Target, a DUF5026 domain-containing protein from Lachnospiraceae: MLIIRNPTNVFDVNEVHRGTLIYAKHKTWSDPEMGFVVSVTGNKLIVQYPPRIGNVTNHFFVYADEVANGDWEIRYSNDLQVISKHPDGGE

Starting binder, a nanobody (VHH) of 116 residues: EVQLVESGGGQVETGGSLRLSCQASGSPLSKYLAAWFRQRPGKEREFVATIGRSGDRITYGSSVKGRFTISRDNAKSTVYLQMNSLKPEDTAVYYCYAITYEDNSWGQGTQVTVSS

Predicted starting complex, target first:
């Protein structure tokens, strides 16, 4: 499971860690982004994608509460072979 | 489910160029974020380049930036990787990757060999 829901929503460090590939789309975005996790702080992922030329900011934040709230479409992988999906109905 | 087939790999001398193609079928490529990854001998698969669904949001790995160009032609359901100024360390199997929330797929890969 991508998040653990007790008593607050946090990311499961056995499922997601530094180096995890993330495909993500927030419901308010017109386009998805893909990048790699550079930090997991319990309730927050920092996902970085390779810098674009002239880009000062090349990352985004995913909050565990937003994931629990259904605000994100997420796929993730630790080995680039198994590509997990959240939500997948198993939570 | 989308299927991807790479082509255009081969052997080339240092300083040469190759263009890889990735043909999609089974689903419209325009729905997918597309990328190229590669696996060098004895190494893990590594990121090369990405391109957004409409041909924007292009990024490159640091080792290929300025030498490689990703592009796409959604009308032809094809993603391209133009590889210039090739070096022996670019020798790898190159994989096309396409992903949406509903679906994702890897190609079988195409070998690129850069001789000294």
């Amino acid at each position: 499971m991508l998040i653990i829901r007790n008593p607050t929503n946090v990311f499961d460090v056995n499922e997601v860690h530094r180096g995890t590939l993330i495909y993500a789309k927030h419901k308010t975005w017109s386009d998805p982004e893909m990048g790699f996790v550079v930090s997991v702080t319990g309730n927050k992922l920092i996902v970085q994608y390779p810098p674009r030329i002239g880009n000062v900011t090349n990352h985004f934040f995913v909050y565990a509460d937003e994931v629990a709230n259904g605000d994100w479409e997420i796929r993730y992988s630790n080995d680039l072979q198994v590509i997990s999906k959240h939500p997948d109905g198993g939570e | 489910e989308v299927q991807l087939v790479e082509s255009g790999g081969g052997q080339v001398e240092t300083g040469g160029s190759l263009r890889l193609s990735c043909q999609a079928s089974g689903s419209p490529l325009s729905k997918y974020l597309a990328a190229w990854f590669r696996q060098r001998p004895g190494k893990e698969r590594e990121f090369v380049a990405t391109i957004g669904r409409s041909g924007d949001r292009i990024t490159y790995g640091s080792s290929v930036k300025g030498r490689f160009t990703i592009s796409r032609d959604n009308a032809k359901s094809t993603v391209y990787l133009q590889m210039n100024s090739l070096k022996p360390e670019d020798t790898a199997v190159y994989y096309c990757y396409a992903i949406t929330y509903e679906d994702n797929s890897w190609g079988q890969g195409t070998q690129v060999t850069v001789s000294s």

The site on the target includes strand residues Tyr23, Glu33, Met34, Phe36 and Arg75, and loop residues Asp31, Pro32, Arg52, Leu80 and Ile83. The nanobody meets it with all three CDR loops and part of its framework. Numbering is sequential along each chain, with no antibody scheme applied.

The structures are computed, so every effect on binding is a prediction, not a measurement. Each round mutates the best design so far, called the parent, and is judged against it.

## Round 1

Does T100R hurt the binder's binding?

Result: No, it is predicted to help. In CDR3, threonine and arginine alike only graze the target's Tyr23 and Arg75. Nearby, binder Glu102 gains a backbone hydrogen bond to target Arg75 and is no longer close to the like-charged target Glu73, though binder Tyr101 loses a hydrogen bond to the backbone of target His86. The benefit may come from how the loop settles. T100R is carried forward.

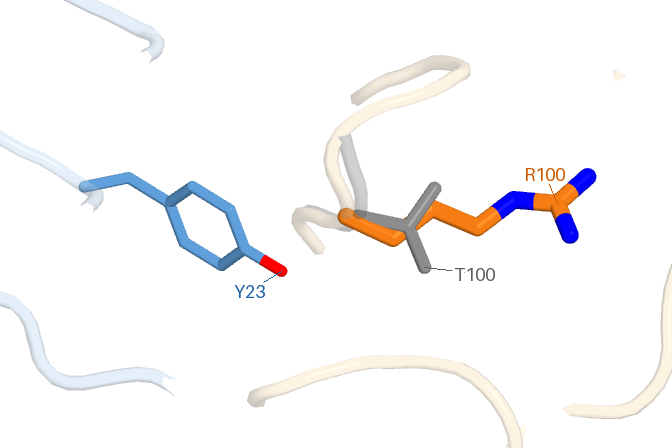
T100R beside target Tyr23, with the old side chain in gray, the new one in orange and the target in blue. Only one of the repeated predictions is pictured each time, with dashes for its possible hydrogen bonds; the text goes by what most predictions agree on, which may be fewer bonds.

## Round 2

Should I expect A35S/D103S to boost binding?

Result: No, expect a steep decline, with no reliable binding mode in the model. In the parent, Ala35 in CDR1 only brushes target Met34, and Asp103 in CDR3 only brushes target Arg75. Such faint contacts do not explain the loss, and the parent stays.

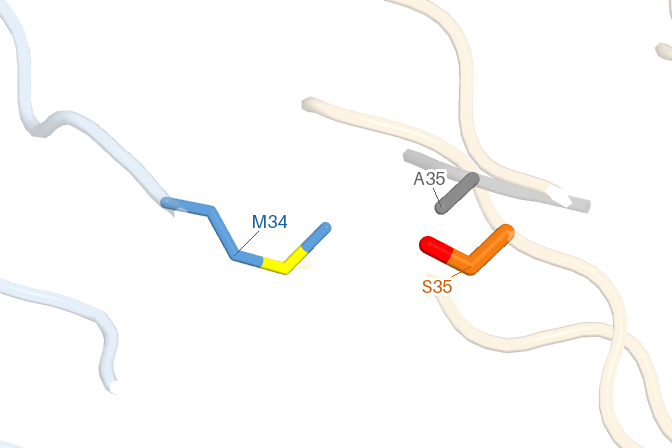
A35S with target Met34.

## Round 3

What's the binding verdict on R57M?

Result: Very unfavorable: much weaker predicted binding, and no dependable pose. Arg57 in CDR2 forms a salt bridge with target Glu33 and lies against target Asp31 and Arg52. Methionine is long and flexible but uncharged. Pairing with this acidic patch apparently matters more than any repulsion from target Arg52, and Arg57 is kept.

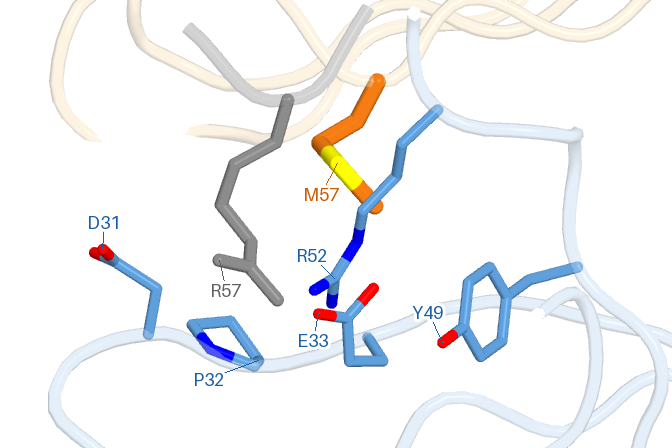
R57M among target Asp31, Pro32, Glu33, Tyr49 and Arg52.

## Round 4

Would A34V/I58P be a step backward for this binder?

Result: No, in the model it is more like standing still. Binder position 34 in CDR1 has no lasting target contact with either side chain, and position 58 in CDR2 stays at the fringe of target Arg52. Binder Leu33 gains packing against target Tyr23, Pro32 and Glu33, while binder Arg45, Arg57 and Thr59 each lose some. These shifts may cancel, and the pair is not adopted.

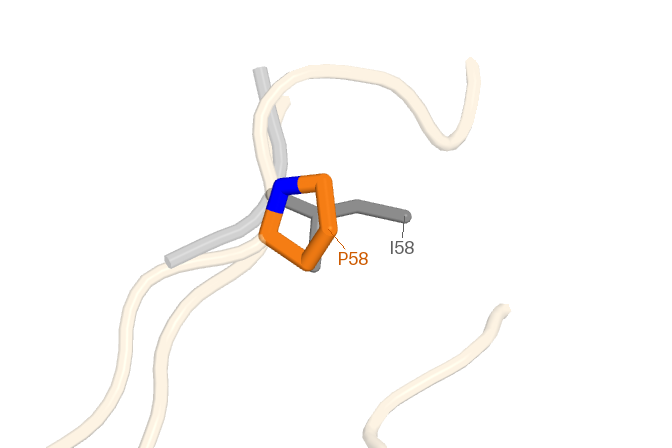
I58P, with no target residue near enough to draw.

## Round 5

How does I99E/R100K change affinity for the target?

Result: It probably lowers it sharply, as the complex can no longer be modeled with confidence. Ile99 in CDR3 rests against target Tyr23 and Arg75, which its neighbor Arg100 hardly reaches. Placing a charged carboxylate where a hydrophobic side chain packs is the likelier problem, although the lysine's part cannot be separated. The parent stands.

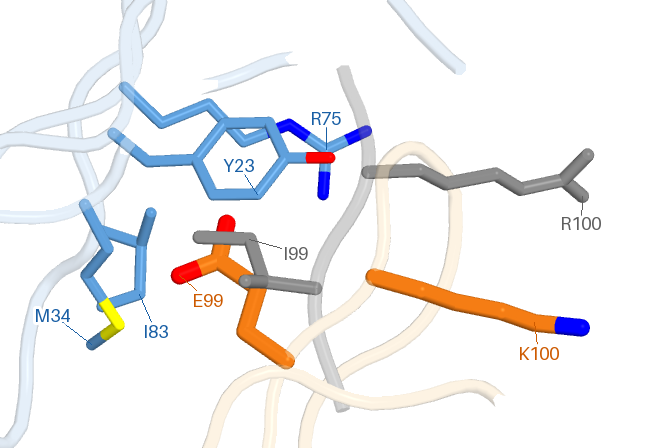
I99E/R100K with target Tyr23, Met34, Arg75 and Ile83.

## Round 6

In what direction, if any, would A35S/E102I move binding to the target?

Result: Downward, by prediction, so the pair is dropped. Binder Ser35 skims target Met34 just as alanine does. In CDR3, Glu102's backbone hydrogen bond to target Arg75 gives way to a faint touch from Ile102, perhaps because the branched side chain shifts the loop. A pose survives with A35S here, hinting that D103S contributes to the larger loss in round 2.

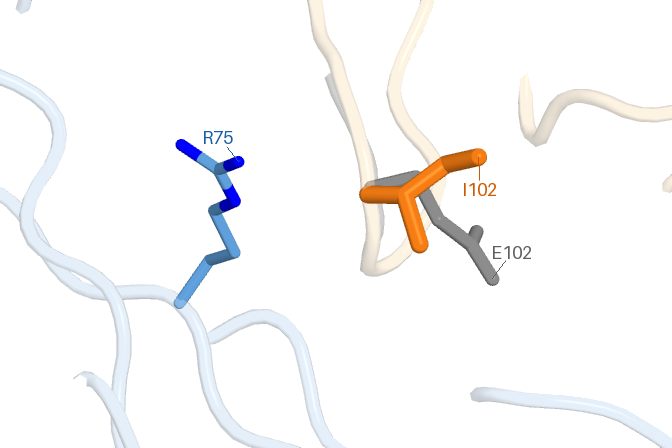
E102I beside target Arg75.

## Round 7

Does L33I/I58P hurt the binder's binding?

Result: No, the model says it helps. In CDR1, Leu33 packs only against target Met34, whereas Ile33 also reaches target Tyr23, Pro32 and Glu33. Binder Pro58, like the isoleucine it replaces, hardly meets target Arg52. A snugger fit at position 33 is a plausible cause, but leucine gains the same contacts in round 4 without a net benefit, and L33I is not tested alone. Both mutations are carried forward.

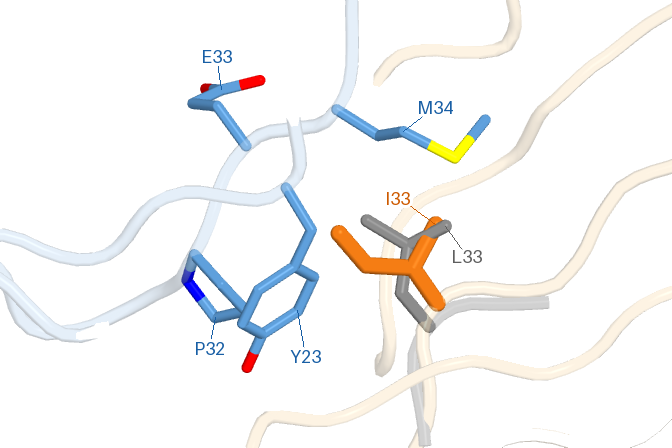
L33I with target Tyr23, Pro32, Glu33 and Met34.

## Round 8

Should I expect Y97M/N104D to boost binding?

Result: Yes, a boost is predicted. In CDR3, Tyr97 only skirts target Leu21, Met34 and Ile83, while the flexible Met97 settles against Met34 and Ile83. Binder Asp104 keeps asparagine's packing on target Ile83 and adds a salt bridge with target Arg75. Hydrophobic fit and charge pairing may both contribute, and the two mutations join the parent.

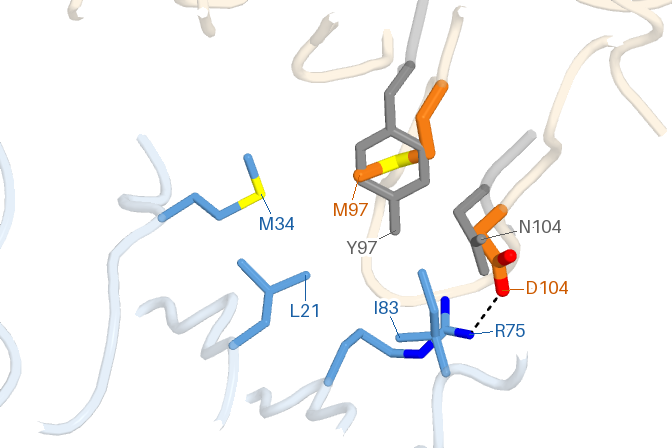
Y97M/N104D with target Leu21, Met34, Arg75 and Ile83.

## Round 9

What's the binding verdict on R57Q/Y101L?

Result: Strongly unfavorable: far weaker binding is expected. Binder Gln57 makes no stable contact, giving up arginine's salt bridge with target Glu33 and its hydrogen bond to the backbone of target Pro32.

In CDR3, Tyr101 lies against target Glu73, Ile74, Lys85, His86 and Pro87, and hydrogen-bonds to Pro87's backbone. Leucine keeps a backbone hydrogen bond to target Arg75 but lies against target Tyr23, Lys25, Pro32 and Glu73 instead. Both losses probably count, and the parent is retained.

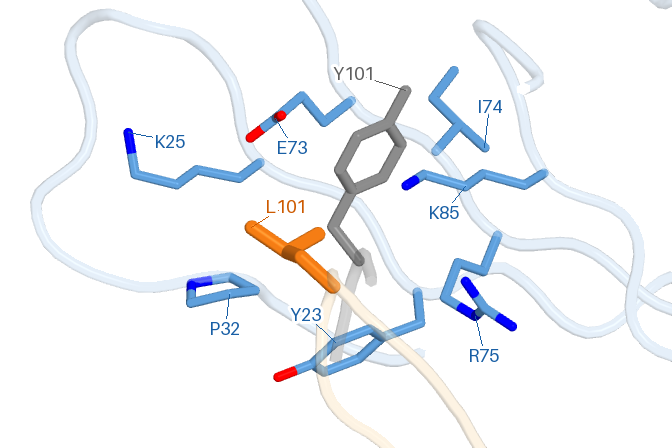
Y101L with target residues including Tyr23, Glu73, Arg75 and Lys85.

## Round 10

Would R57Y/D104E be a step backward for this binder?

Result: Yes, predicted binding worsens greatly, leaving no trustworthy pose. Tyrosine cannot reproduce binder Arg57's salt bridge with target Glu33. Glutamate keeps binder Asp104's charge, though its extra length may fit less well against target Arg75 and Ile83. Round 3 suggests that losing the arginine could be enough by itself. Neither mutation is kept.

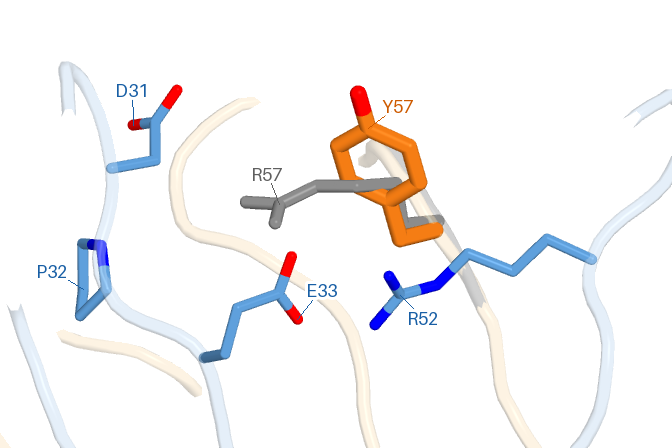
R57Y, laid onto the parent's pose, with target Asp31, Pro32, Glu33 and Arg52.

## Round 11

How does R100I/Y101G change affinity for the target?

Result: It probably lowers it a great deal, and no convincing complex emerges. In the parent, both CDR3 residues make backbone hydrogen bonds to target Arg75, and Tyr101 makes another to target Tyr23. Glycine removes the ring's broad packing and loosens the backbone, a likely cause, though R100I may share the blame. The parent is unchanged.

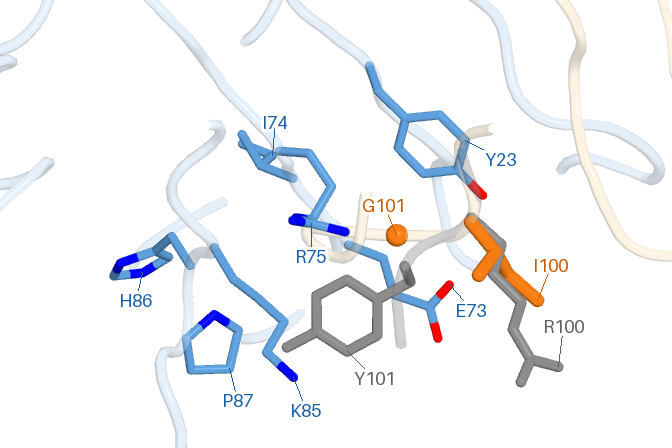
R100I/Y101G, laid onto the parent's pose, with target Tyr23, Glu73 to Arg75 and Lys85 to Pro87.

## Round 12

In what direction, if any, would T50M move binding to the target?

Result: No direction; predicted binding stays about level. Thr50 in CDR2 packs against target Met34, and methionine keeps that contact while extending to target Tyr49. Meanwhile, binder Thr59 loses its packing against target Arg52. There seems to be room for a longer side chain but little reward, so Thr50 remains.

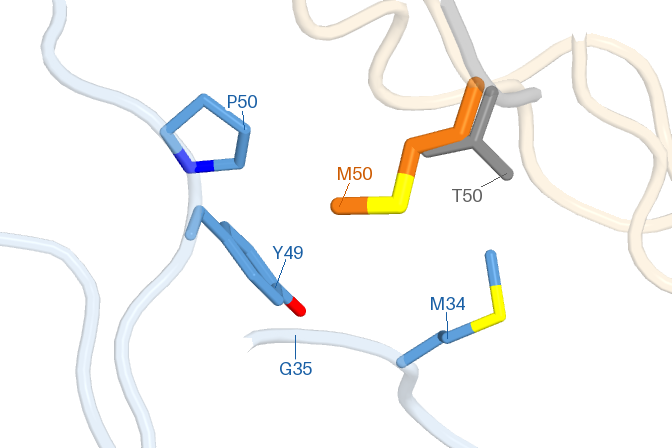
T50M with target Met34, Gly35, Tyr49 and Pro50.

## Round 13

Does R53L/I99W hurt the binder's binding?

Result: Yes, it is predicted to hurt. In CDR2, Leu53 keeps arginine's packing on target Pro32 but forfeits its salt bridge with target Asp31 and its hydrogen bond to the backbone of target Ser30. Binder Trp99 retains isoleucine's contacts and adds target Leu21, Ile22 and Met34, while binder Met97 loses its hold on Met34. The lost polar bonds, crowding by the ring, or both may outweigh the added packing. The pair is set aside.

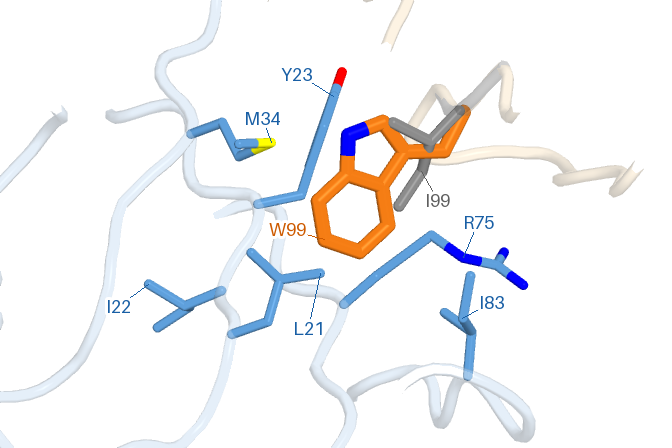
I99W with target Leu21, Ile22, Tyr23, Met34, Arg75 and Ile83.

## Round 14

Should I expect I99G to boost binding?

Result: No, expect a large drop, with no credible pose. Glycine strips away the side chain that binder Ile99 lays against target Tyr23, Arg75 and Ile83, probably leaving a gap and a floppier CDR3. This lone mutation shows that the position matters in the model, and isoleucine stays.

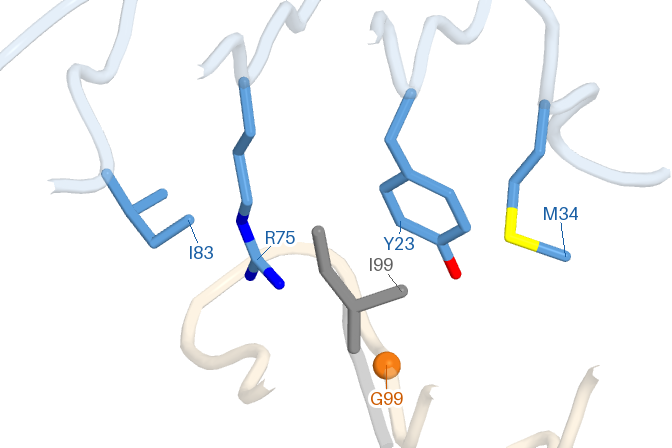
I99G with target Tyr23, Met34, Arg75 and Ile83.

## Round 15

What's the binding verdict on R100H/D103E?

Result: Indifferent: no real change is predicted. Both CDR3 positions hydrogen-bond to target Arg75 through the backbone before and after, which may be why these side chains can be exchanged. Binder Glu102 gains a salt bridge with target Lys85, while binder Trp106 loses a hydrogen bond to the backbone of target Gln81. The parent holds.

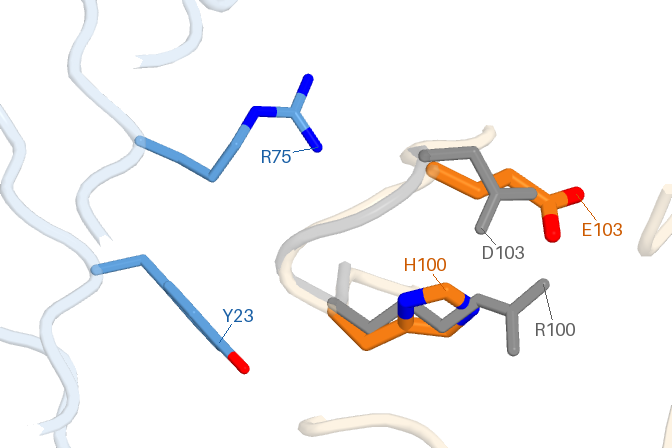
R100H/D103E with target Tyr23 and Arg75.

## Round 16

Would E102Q be a step backward for this binder?

Result: No, predicted binding hardly moves. Glutamate and glutamine at this CDR3 position both make only glancing contact with target Arg75 and Lys85, so the charge seems dispensable. Binder Tyr101 loses its packing against target Ile74 at no evident cost. The mutation is not adopted.

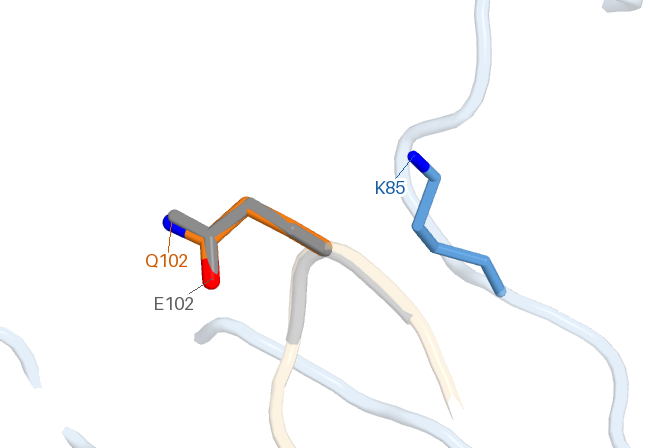
E102Q beside target Lys85.

## The best design and what the target wants

The best design is the one from round 8, carrying L33I/I58P/Y97M/T100R/N104D. Its interface is modeled with confidence, and it is predicted to bind far better than the starting nanobody.

Final sequence: EVQLVESGGGQVETGGSLRLSCQASGSPLSKYIAAWFRQRPGKEREFVATIGRSGDRPTYGSSVKGRFTISRDNAKSTVYLQMNSLKPEDTAVYYCMAIRYEDDSWGQGTQVTVSS

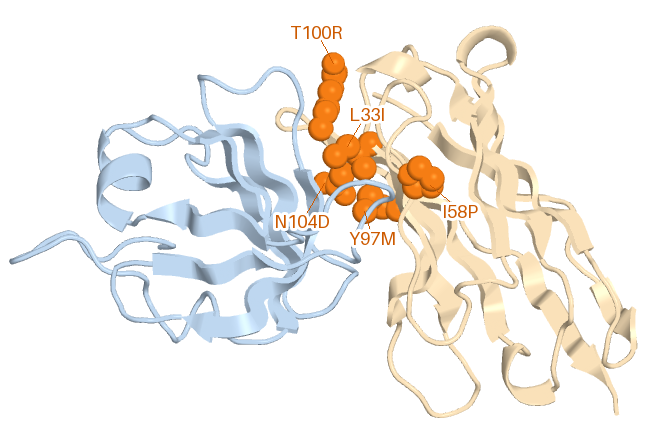
The whole final complex, with the target in pale blue, the binder in pale orange and side chains that differ from the start as orange spheres.

The predictions favor positive charge in CDR2 facing the target's acidic patch: binder Arg57 for Glu33 and, less certainly, binder Arg53 for Asp31. They also favor medium-sized hydrophobic side chains at binder positions 33, 97 and 99, covering target Tyr23, Met34 and Ile83. Binder framework residues Phe37, Arg45, Phe47 and Trp106 pack around target Leu80 and Phe36, but are untested.

In CDR3, the favored design has backbone hydrogen bonds to target Arg75, an aspartate at 104 to pair with that arginine, and a tyrosine at 101 reaching target Lys85 to Pro87. Binder position 50 tolerates methionine and 102 tolerates glutamine, while 100 and 103 accept histidine and glutamate together.

The models argue most directly against neutralizing binder Arg57 or removing the side chain of binder Ile99. Paired mutations also counsel against charge or great bulk at 99, smaller residues at 101, isoleucine at 102 and serine at 103. Extra contacts alone do not ensure better predicted binding.